# Reshaping a minibinder for a cyclic nucleotide-binding domain protein

The target is a cyclic nucleotide-binding domain-containing protein from Nitrospirota. Its site is mostly helical, with hydrophobic side chains set among charged ones.

Target sequence: MPDLATEIKTQSLLRGLEHAEVVKIASLLETARFAKDEYVFKESTPCRGVYMIRSGRIEISKTTADGWRQPLVLLARDHFLGEIALLERSNHATDARAIDPAELYVLADTAFEELERTDPVLMLKIIKNIAIIGGLNVRRMNEKFLKALVNY

Starting 93-residue binder: SESPKEILKLIKKELKNSDYYLVALLLFFARALNRGYPIEVIEEIFEEVLKRGDNFAKAEMILKLKDFEKKNKDEELNKKIRKMIKTLRAKIN

Computed backbone of the complex, before any changes:
Amino acid sequence: MPDLATEIKTQSLLRGLEHAEVVKIASLLETARFAKDEYVFKESTPCRGVYMIRSGRIEISKTTADGWRQPLVLLARDHFLGEIALLERSNHATDARAIDPAELYVLADTAFEELERTDPVLMLKIIKNIAIIGGLNVRRMNEKFLKALVNY
Amino acid sequence: SESPKEILKLIKKELKNSDYYLVALLLFFARALNRGYPIEVIEEIFEEVLKRGDNFAKAEMILKLKDFEKKNKDEELNKKIRKMIKTLRAKIN
């Protein structure tokens, strides 16, 4: 338990948490292992929780209407995924696939709901960390969109 | 029940001056709809995005409202949702 809290404090989802808050999160985590090409989650499936990457790489992709798989982003150690479905209480909007063997920490949706009910300050910090990443992703997409428009 | 109101209060107090304030509001808005938070929470976020949001934030809120309306069976709530969408569309430009 103490070793896990030390290990996870580098996770970007947990940035800015006090030590006691990290220990609380550590006590709620499960672990999951994925083989190469195994899906962490599939588009349109219910949220299980938020995942934090300990090792390996996870490809986020979306399937177009014609069945083409469009890669969107590659995530690695200390990145998190599934947070939008968890926070929004929605189905996954994307596929997540391990492109090499991966080990992830899982904060289950039921644990997240309990934290929301009992610890609003911790919940704010998690929402903040998710929103920061969301803002960076929007900015990156806008740059790609502008480049596409210029090339027409 | 009190926790959603407190979280929204904290978001507004702590994040209002950040570059990611609107992103945080939109994430929490979607959660508020899908978890069935008190209408006052939903309306407060709506008013904040209406007042402070750019065209992108307003468009994102419309998408979240439309996604919720497709699944929601409460017609009285859907009437409010459609009114919110109409108000947001009128303010884009």

All structures and outcomes here are computed predictions, so experiments might show something different. Each round makes substitutions in the current lead, the best binder design so far.

## Round 1

Binder residues Leu10, Ile11, Tyr20 and Phe28 lie along the target's Pro120 to Ile132 stretch. Would L10I+I11Y+Y20Q+F28L disrupt binding?

Yes, predicted binding is severely disrupted, and the starting design stays. No reliable bound arrangement emerges, perhaps because so much hydrophobic packing changes at once.

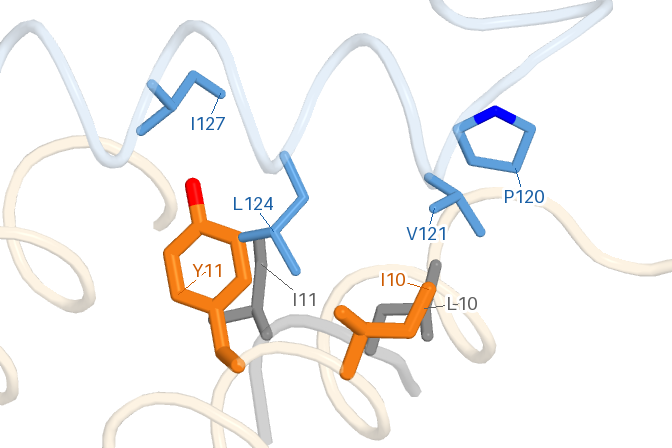
L10I+I11Y near target Pro120, Val121, Leu124 and Ile127, with old side chains gray, new ones orange and target residues blue. These views use one predicted model apiece and draw its polar contacts as dashes; only those that persist from model to model count as bonds in the text.

## Round 2

Binder Leu27 nestles against target Leu87, Glu88, Ile130 and Ala131, while binder Phe56 has no lasting contact. Does L27F+F56L leave affinity intact?

No, predicted affinity drops, and the pair is discarded. Phe27 adds target Ile84 and Gly135, and Leu56 reaches target Glu143. The extra contacts do not explain the loss, though the ring may fit less comfortably than leucine.

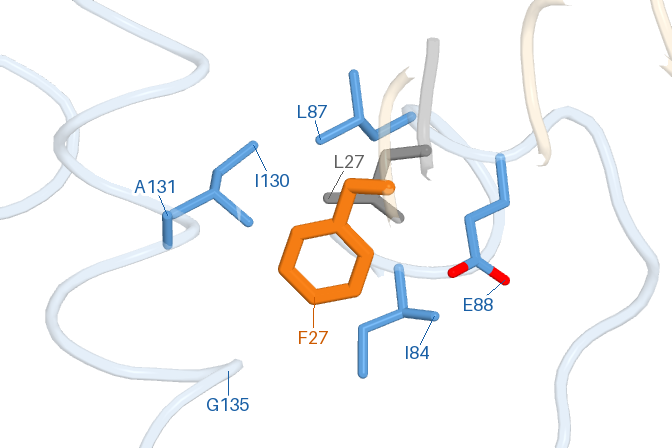
L27F among target Ile84, Leu87, Glu88, Ile130, Ala131 and Gly135.

## Round 3

In the binder's second helix, Ala24 grazes target Ile127 and Ala131, and Ala30 meets target Glu88. What's the verdict on A24V+A30H?

Very unfavourable, with much weaker modelled binding, so the current lead stands. The variant finds no convincing placement, suggesting that one or both positions lack room for a larger side chain.

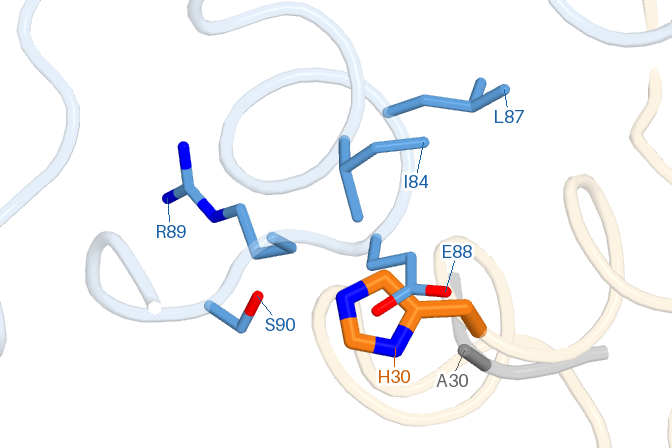
A30H laid onto the earlier design's pose, near target Leu87, Glu88 and Arg89.

## Round 4

Binder Ile7 touches target Pro120 and Met123, and binder Val23 touches target Ala131 and Gly134. Would I7P+V23K disrupt binding?

Yes, computed binding is far weaker, and neither is kept. The complex becomes uncertain. Proline may distort the binder's first helix, while lysine brings a long, charged chain to a close nonpolar contact.

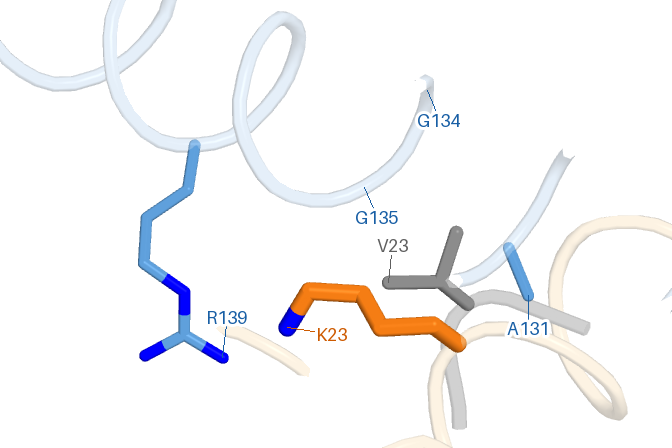
V23K beside target Ala131, Gly134, Gly135 and Arg139.

## Round 5

Binder Ile7, Leu15 and Val23 line the target's Pro120 to Gly134 helix, and binder Arg35 forms a salt bridge with target Glu116. Does I7L+L15E+V23D+R35W preserve affinity?

No, predicted affinity falls sharply, and the set is dropped. There is no dependable pose to inspect, but burying acids at formerly hydrophobic contacts is a plausible cost.

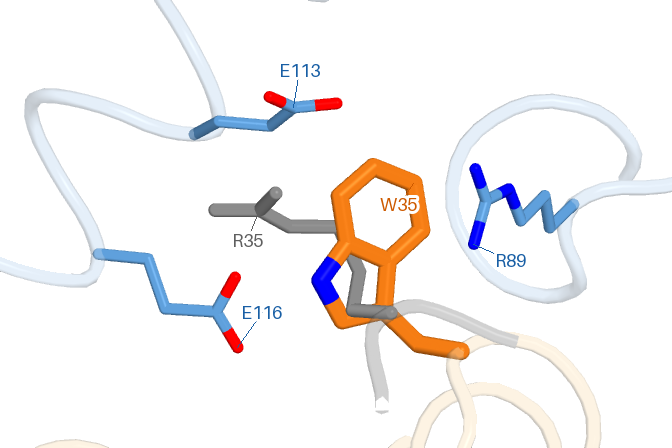
R35W near target Arg89, Glu113 and Glu116.

## Round 6

Tyr37, in a binder loop, hydrogen-bonds to target Glu116, while binder Glu69 makes no regular contact. How does Y37H+E69L fare?

Unfavourably, with weaker predicted binding, so the current lead remains. His37 retains the hydrogen bond and binder Ser3 gains target Arg117, which leaves the decline unexplained.

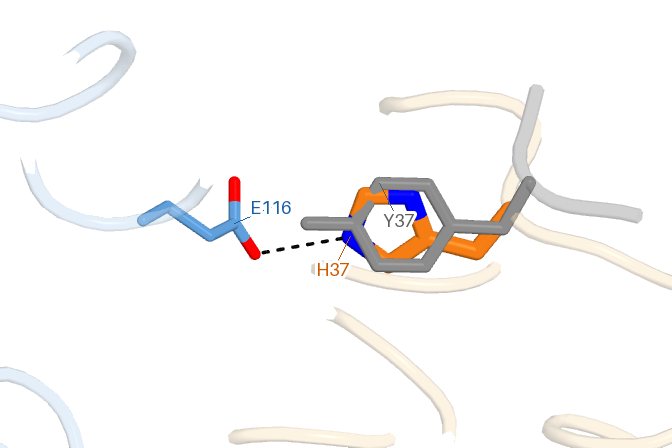
Y37H beside target Glu116.

## Round 7

Asn55, in the binder's fourth helix, has no persistent target partner. Would N55D disrupt binding?

No, it enhances predicted binding and joins the current lead. Asp55 has no partner either. Elsewhere, binder Ser3 gains target Arg117, and binder Leu27 loses target Ile130. The benefit may be indirect, as the contacts give no clear cause.

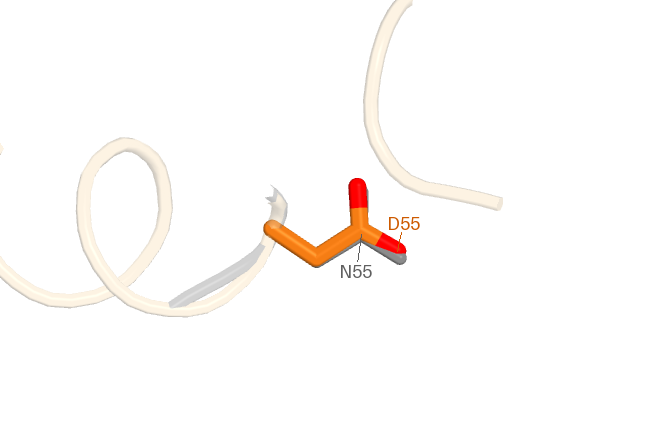
N55D, with the old binder laid onto the new pose and no target residue close enough to draw.

## Round 8

Binder Arg31 hydrogen-bonds to the backbone of target Leu86 and Leu87 and pairs with target Glu116. Binder Phe28 meets target Ile127, Leu63 skims target Phe145, and Asp55 lacks a partner. Does F28L+R31I+D55V+L63V leave affinity intact?

Yes, modelled affinity is about the same, though the current lead stays. Ile31 trades the polar bonds for packing against target Leu87 and Ile127, while Leu28 only brushes Ile127. Hydrophobic contact may offset the lost bonds.

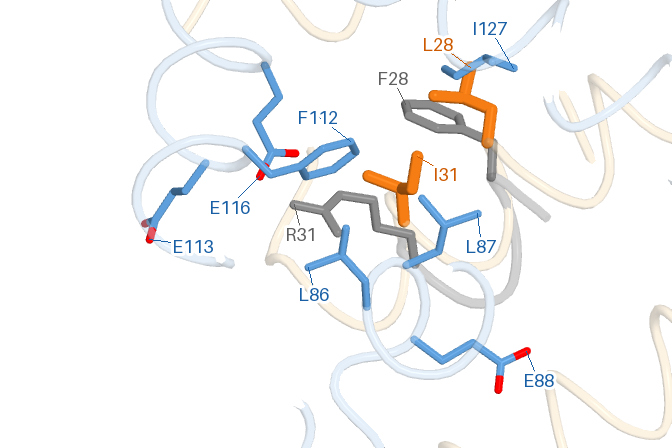
R31I+F28L near target Leu86, Leu87, Glu116 and Ile127.

## Round 9

Binder Asn34 hydrogen-bonds to the backbone of target Glu88 and touches target Arg89, while binder Lys66 has no stable contact. What's the verdict on N34K+K66E?

Strongly unfavourable, with far weaker expected binding, so both are dropped. Lys34 touches both target residues but loses the hydrogen bond. That loss and a positive charge beside arginine may be responsible, although K66E could contribute.

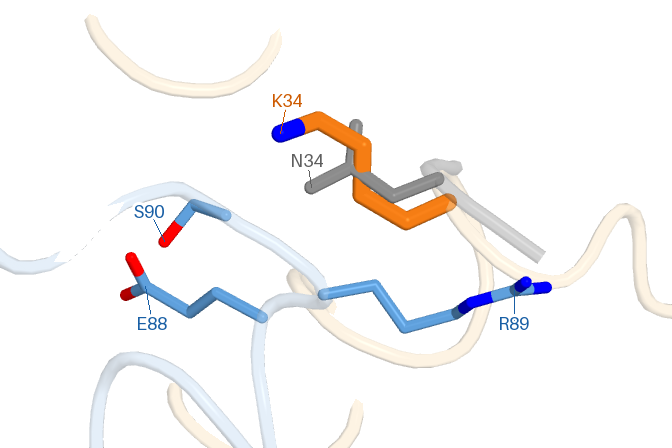
N34K beside target Glu88, Arg89 and Ser90.

## Round 10

Glu6, in the binder's first helix, rests on target Pro120. Would E6G disrupt binding?

Yes, predicted binding suffers greatly, and Glu6 stays. Gly6 loses that contact, and binder Ser3 stops packing against target Arg117. Glycine probably both removes a packing surface and loosens the helix.

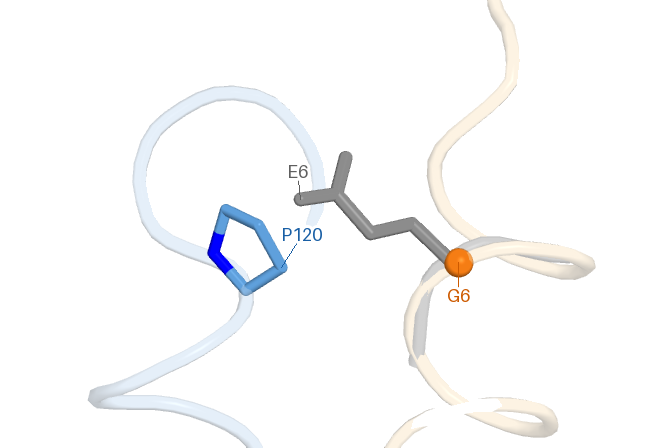
E6G beside target Pro120.

## Round 11

Binder Ser3 hydrogen-bonds to the target backbone at Arg117, as binder Arg31 does at Leu86 and Leu87. Binder Phe56 and Leu63 make little or no contact. Does affinity survive S3N+R31K+F56H+L63F?

No, computed affinity plunges, and the current lead holds. No trustworthy pose results. Lysine may supply neither arginine's bonding network nor isoleucine's packing, but the other substitutions could matter as much.

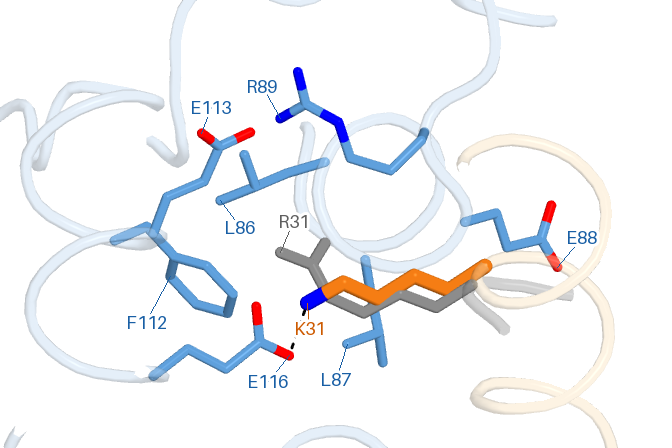
R31K near target Leu86, Leu87, Phe112 and Glu116.

## Round 12

Phe56 and Glu60, in the binder's fourth helix, have no consistent target contacts. What's the verdict on F56N+E60Q?

Favourable: predicted binding improves, and both enter the current lead. Asn56 grazes target Val138, Met141 and Leu146, Gln60 lies against Met141, and binder Ala59 gains target Leu146. The neutral amides may let this helix settle closer, though their effects cannot be separated.

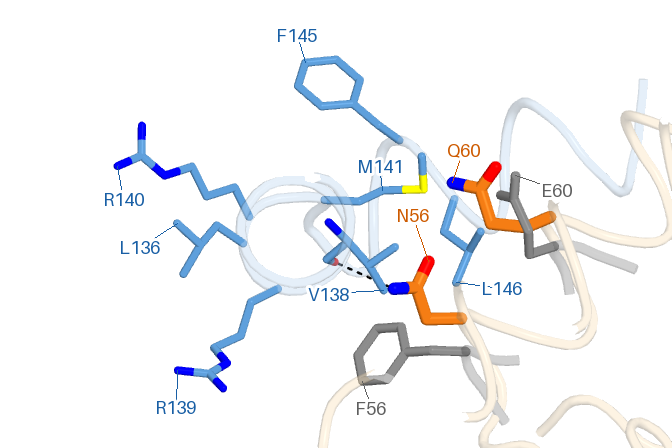
F56N+E60Q near target Val138, Met141 and Leu146.

## Round 13

Binder Arg35 forms salt bridges with target Glu113 and Glu116 but sits close to the target's like-charged Arg89. Binder Ser3 bonds to target Arg117, Val23 touches target Ala131, Gly134 and Gly135, and Leu65 lacks a partner. Would S3A+V23T+R35M+L65A disrupt binding?

No, modelled binding is enhanced, making this the current lead. Met35 packs against target Arg89 and Glu113, Ala3 still touches Arg117, and Thr23 keeps Ala131 and Gly135. Relief of charge repulsion may outweigh the lost salt bridges, but no substitution is tested alone.

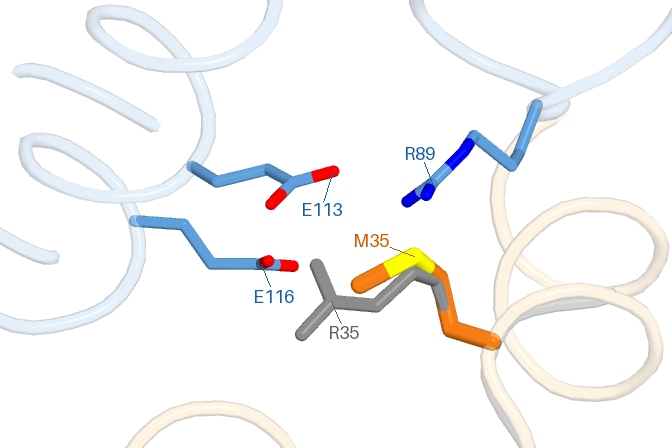
R35M beside target Arg89, Glu113 and Glu116.

## Round 14

Binder Ile7 sits against target Pro120 and Met123. Does I7E leave affinity intact?

No, predicted affinity drops steeply, so Ile7 remains. Glu7 holds neither contact, and binder Ala3, Glu6 and Leu10 also lose packing. A charge on this hydrophobic patch probably pushes the start of the helix away.

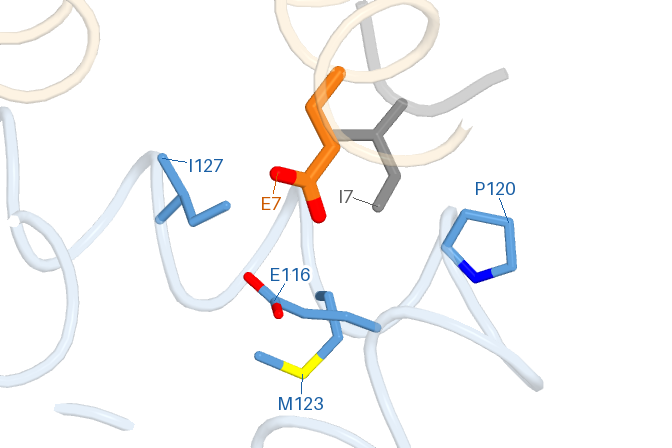
I7E near target Glu116, Pro120, Met123 and Ile127.

## Round 15

Binder Ala3 and Glu6 touch target Arg117 and Pro120 respectively, Arg31 bonds to target Leu86, Leu87 and Glu116, and Gln60 now just skims target Val138. How does A3I+E6G+R31G+Q60Y fare?

Very poorly, with far weaker predicted binding, so the current lead stands. The binder cannot be placed reliably. E6G is already damaging alone, and removing Arg31's side chain probably adds to the harm.

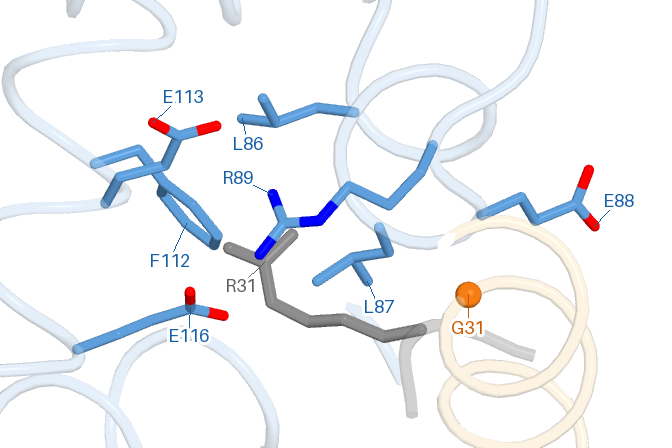
R31G near target Leu86, Leu87, Phe112 and Glu116.

## What does this target want from a binder?

The best design, from round 13, carries S3A+V23T+R35M+N55D+F56N+E60Q+L65A. It is predicted to bind far better than the starting design, with a confidently modelled interface.

Final sequence: SEAPKEILKLIKKELKNSDYYLTALLLFFARALNMGYPIEVIEEIFEEVLKRGDDNAKAQMILKAKDFEKKNKDEELNKKIRKMIKTLRAKIN

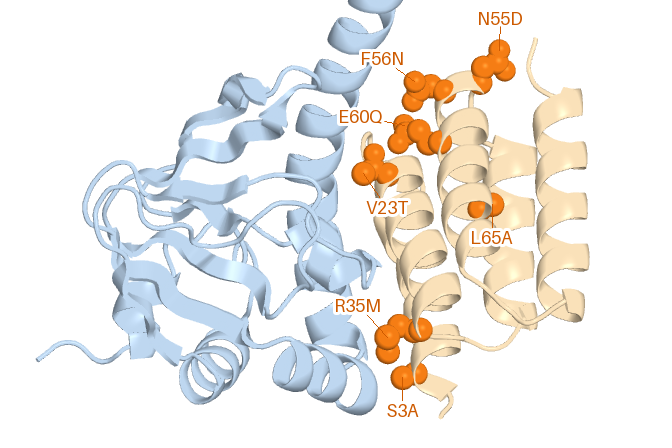
The final complex, with the target pale blue, the binder pale orange and side chains that differ from the start as orange spheres.

The predictions favour a hydrophobic binder face of Ile7, Leu10, Ile11, Leu15, Tyr20, Leu27 and Phe28 along the target's Pro120 to Ile132 stretch. Single substitutions give the clearest evidence, supporting a nonpolar side chain at binder position 7, glutamate over glycine at 6, and aspartate over asparagine at 55.

Around that face, the favoured design bonds Arg31 and Asn34 to the target backbone, Arg31 and Tyr37 to target Glu116, and Lys64 to target Glu88, although isoleucine at 31 is tolerated in one combination. Grouped substitutions also point toward methionine at binder position 35 and neutral amides at 56 and 60.

More tentatively, since these changes never occur alone, the predictions argue against proline at binder position 7, charges at 15 and 23, extra bulk at 24, 27 and 30, and lysine at 34.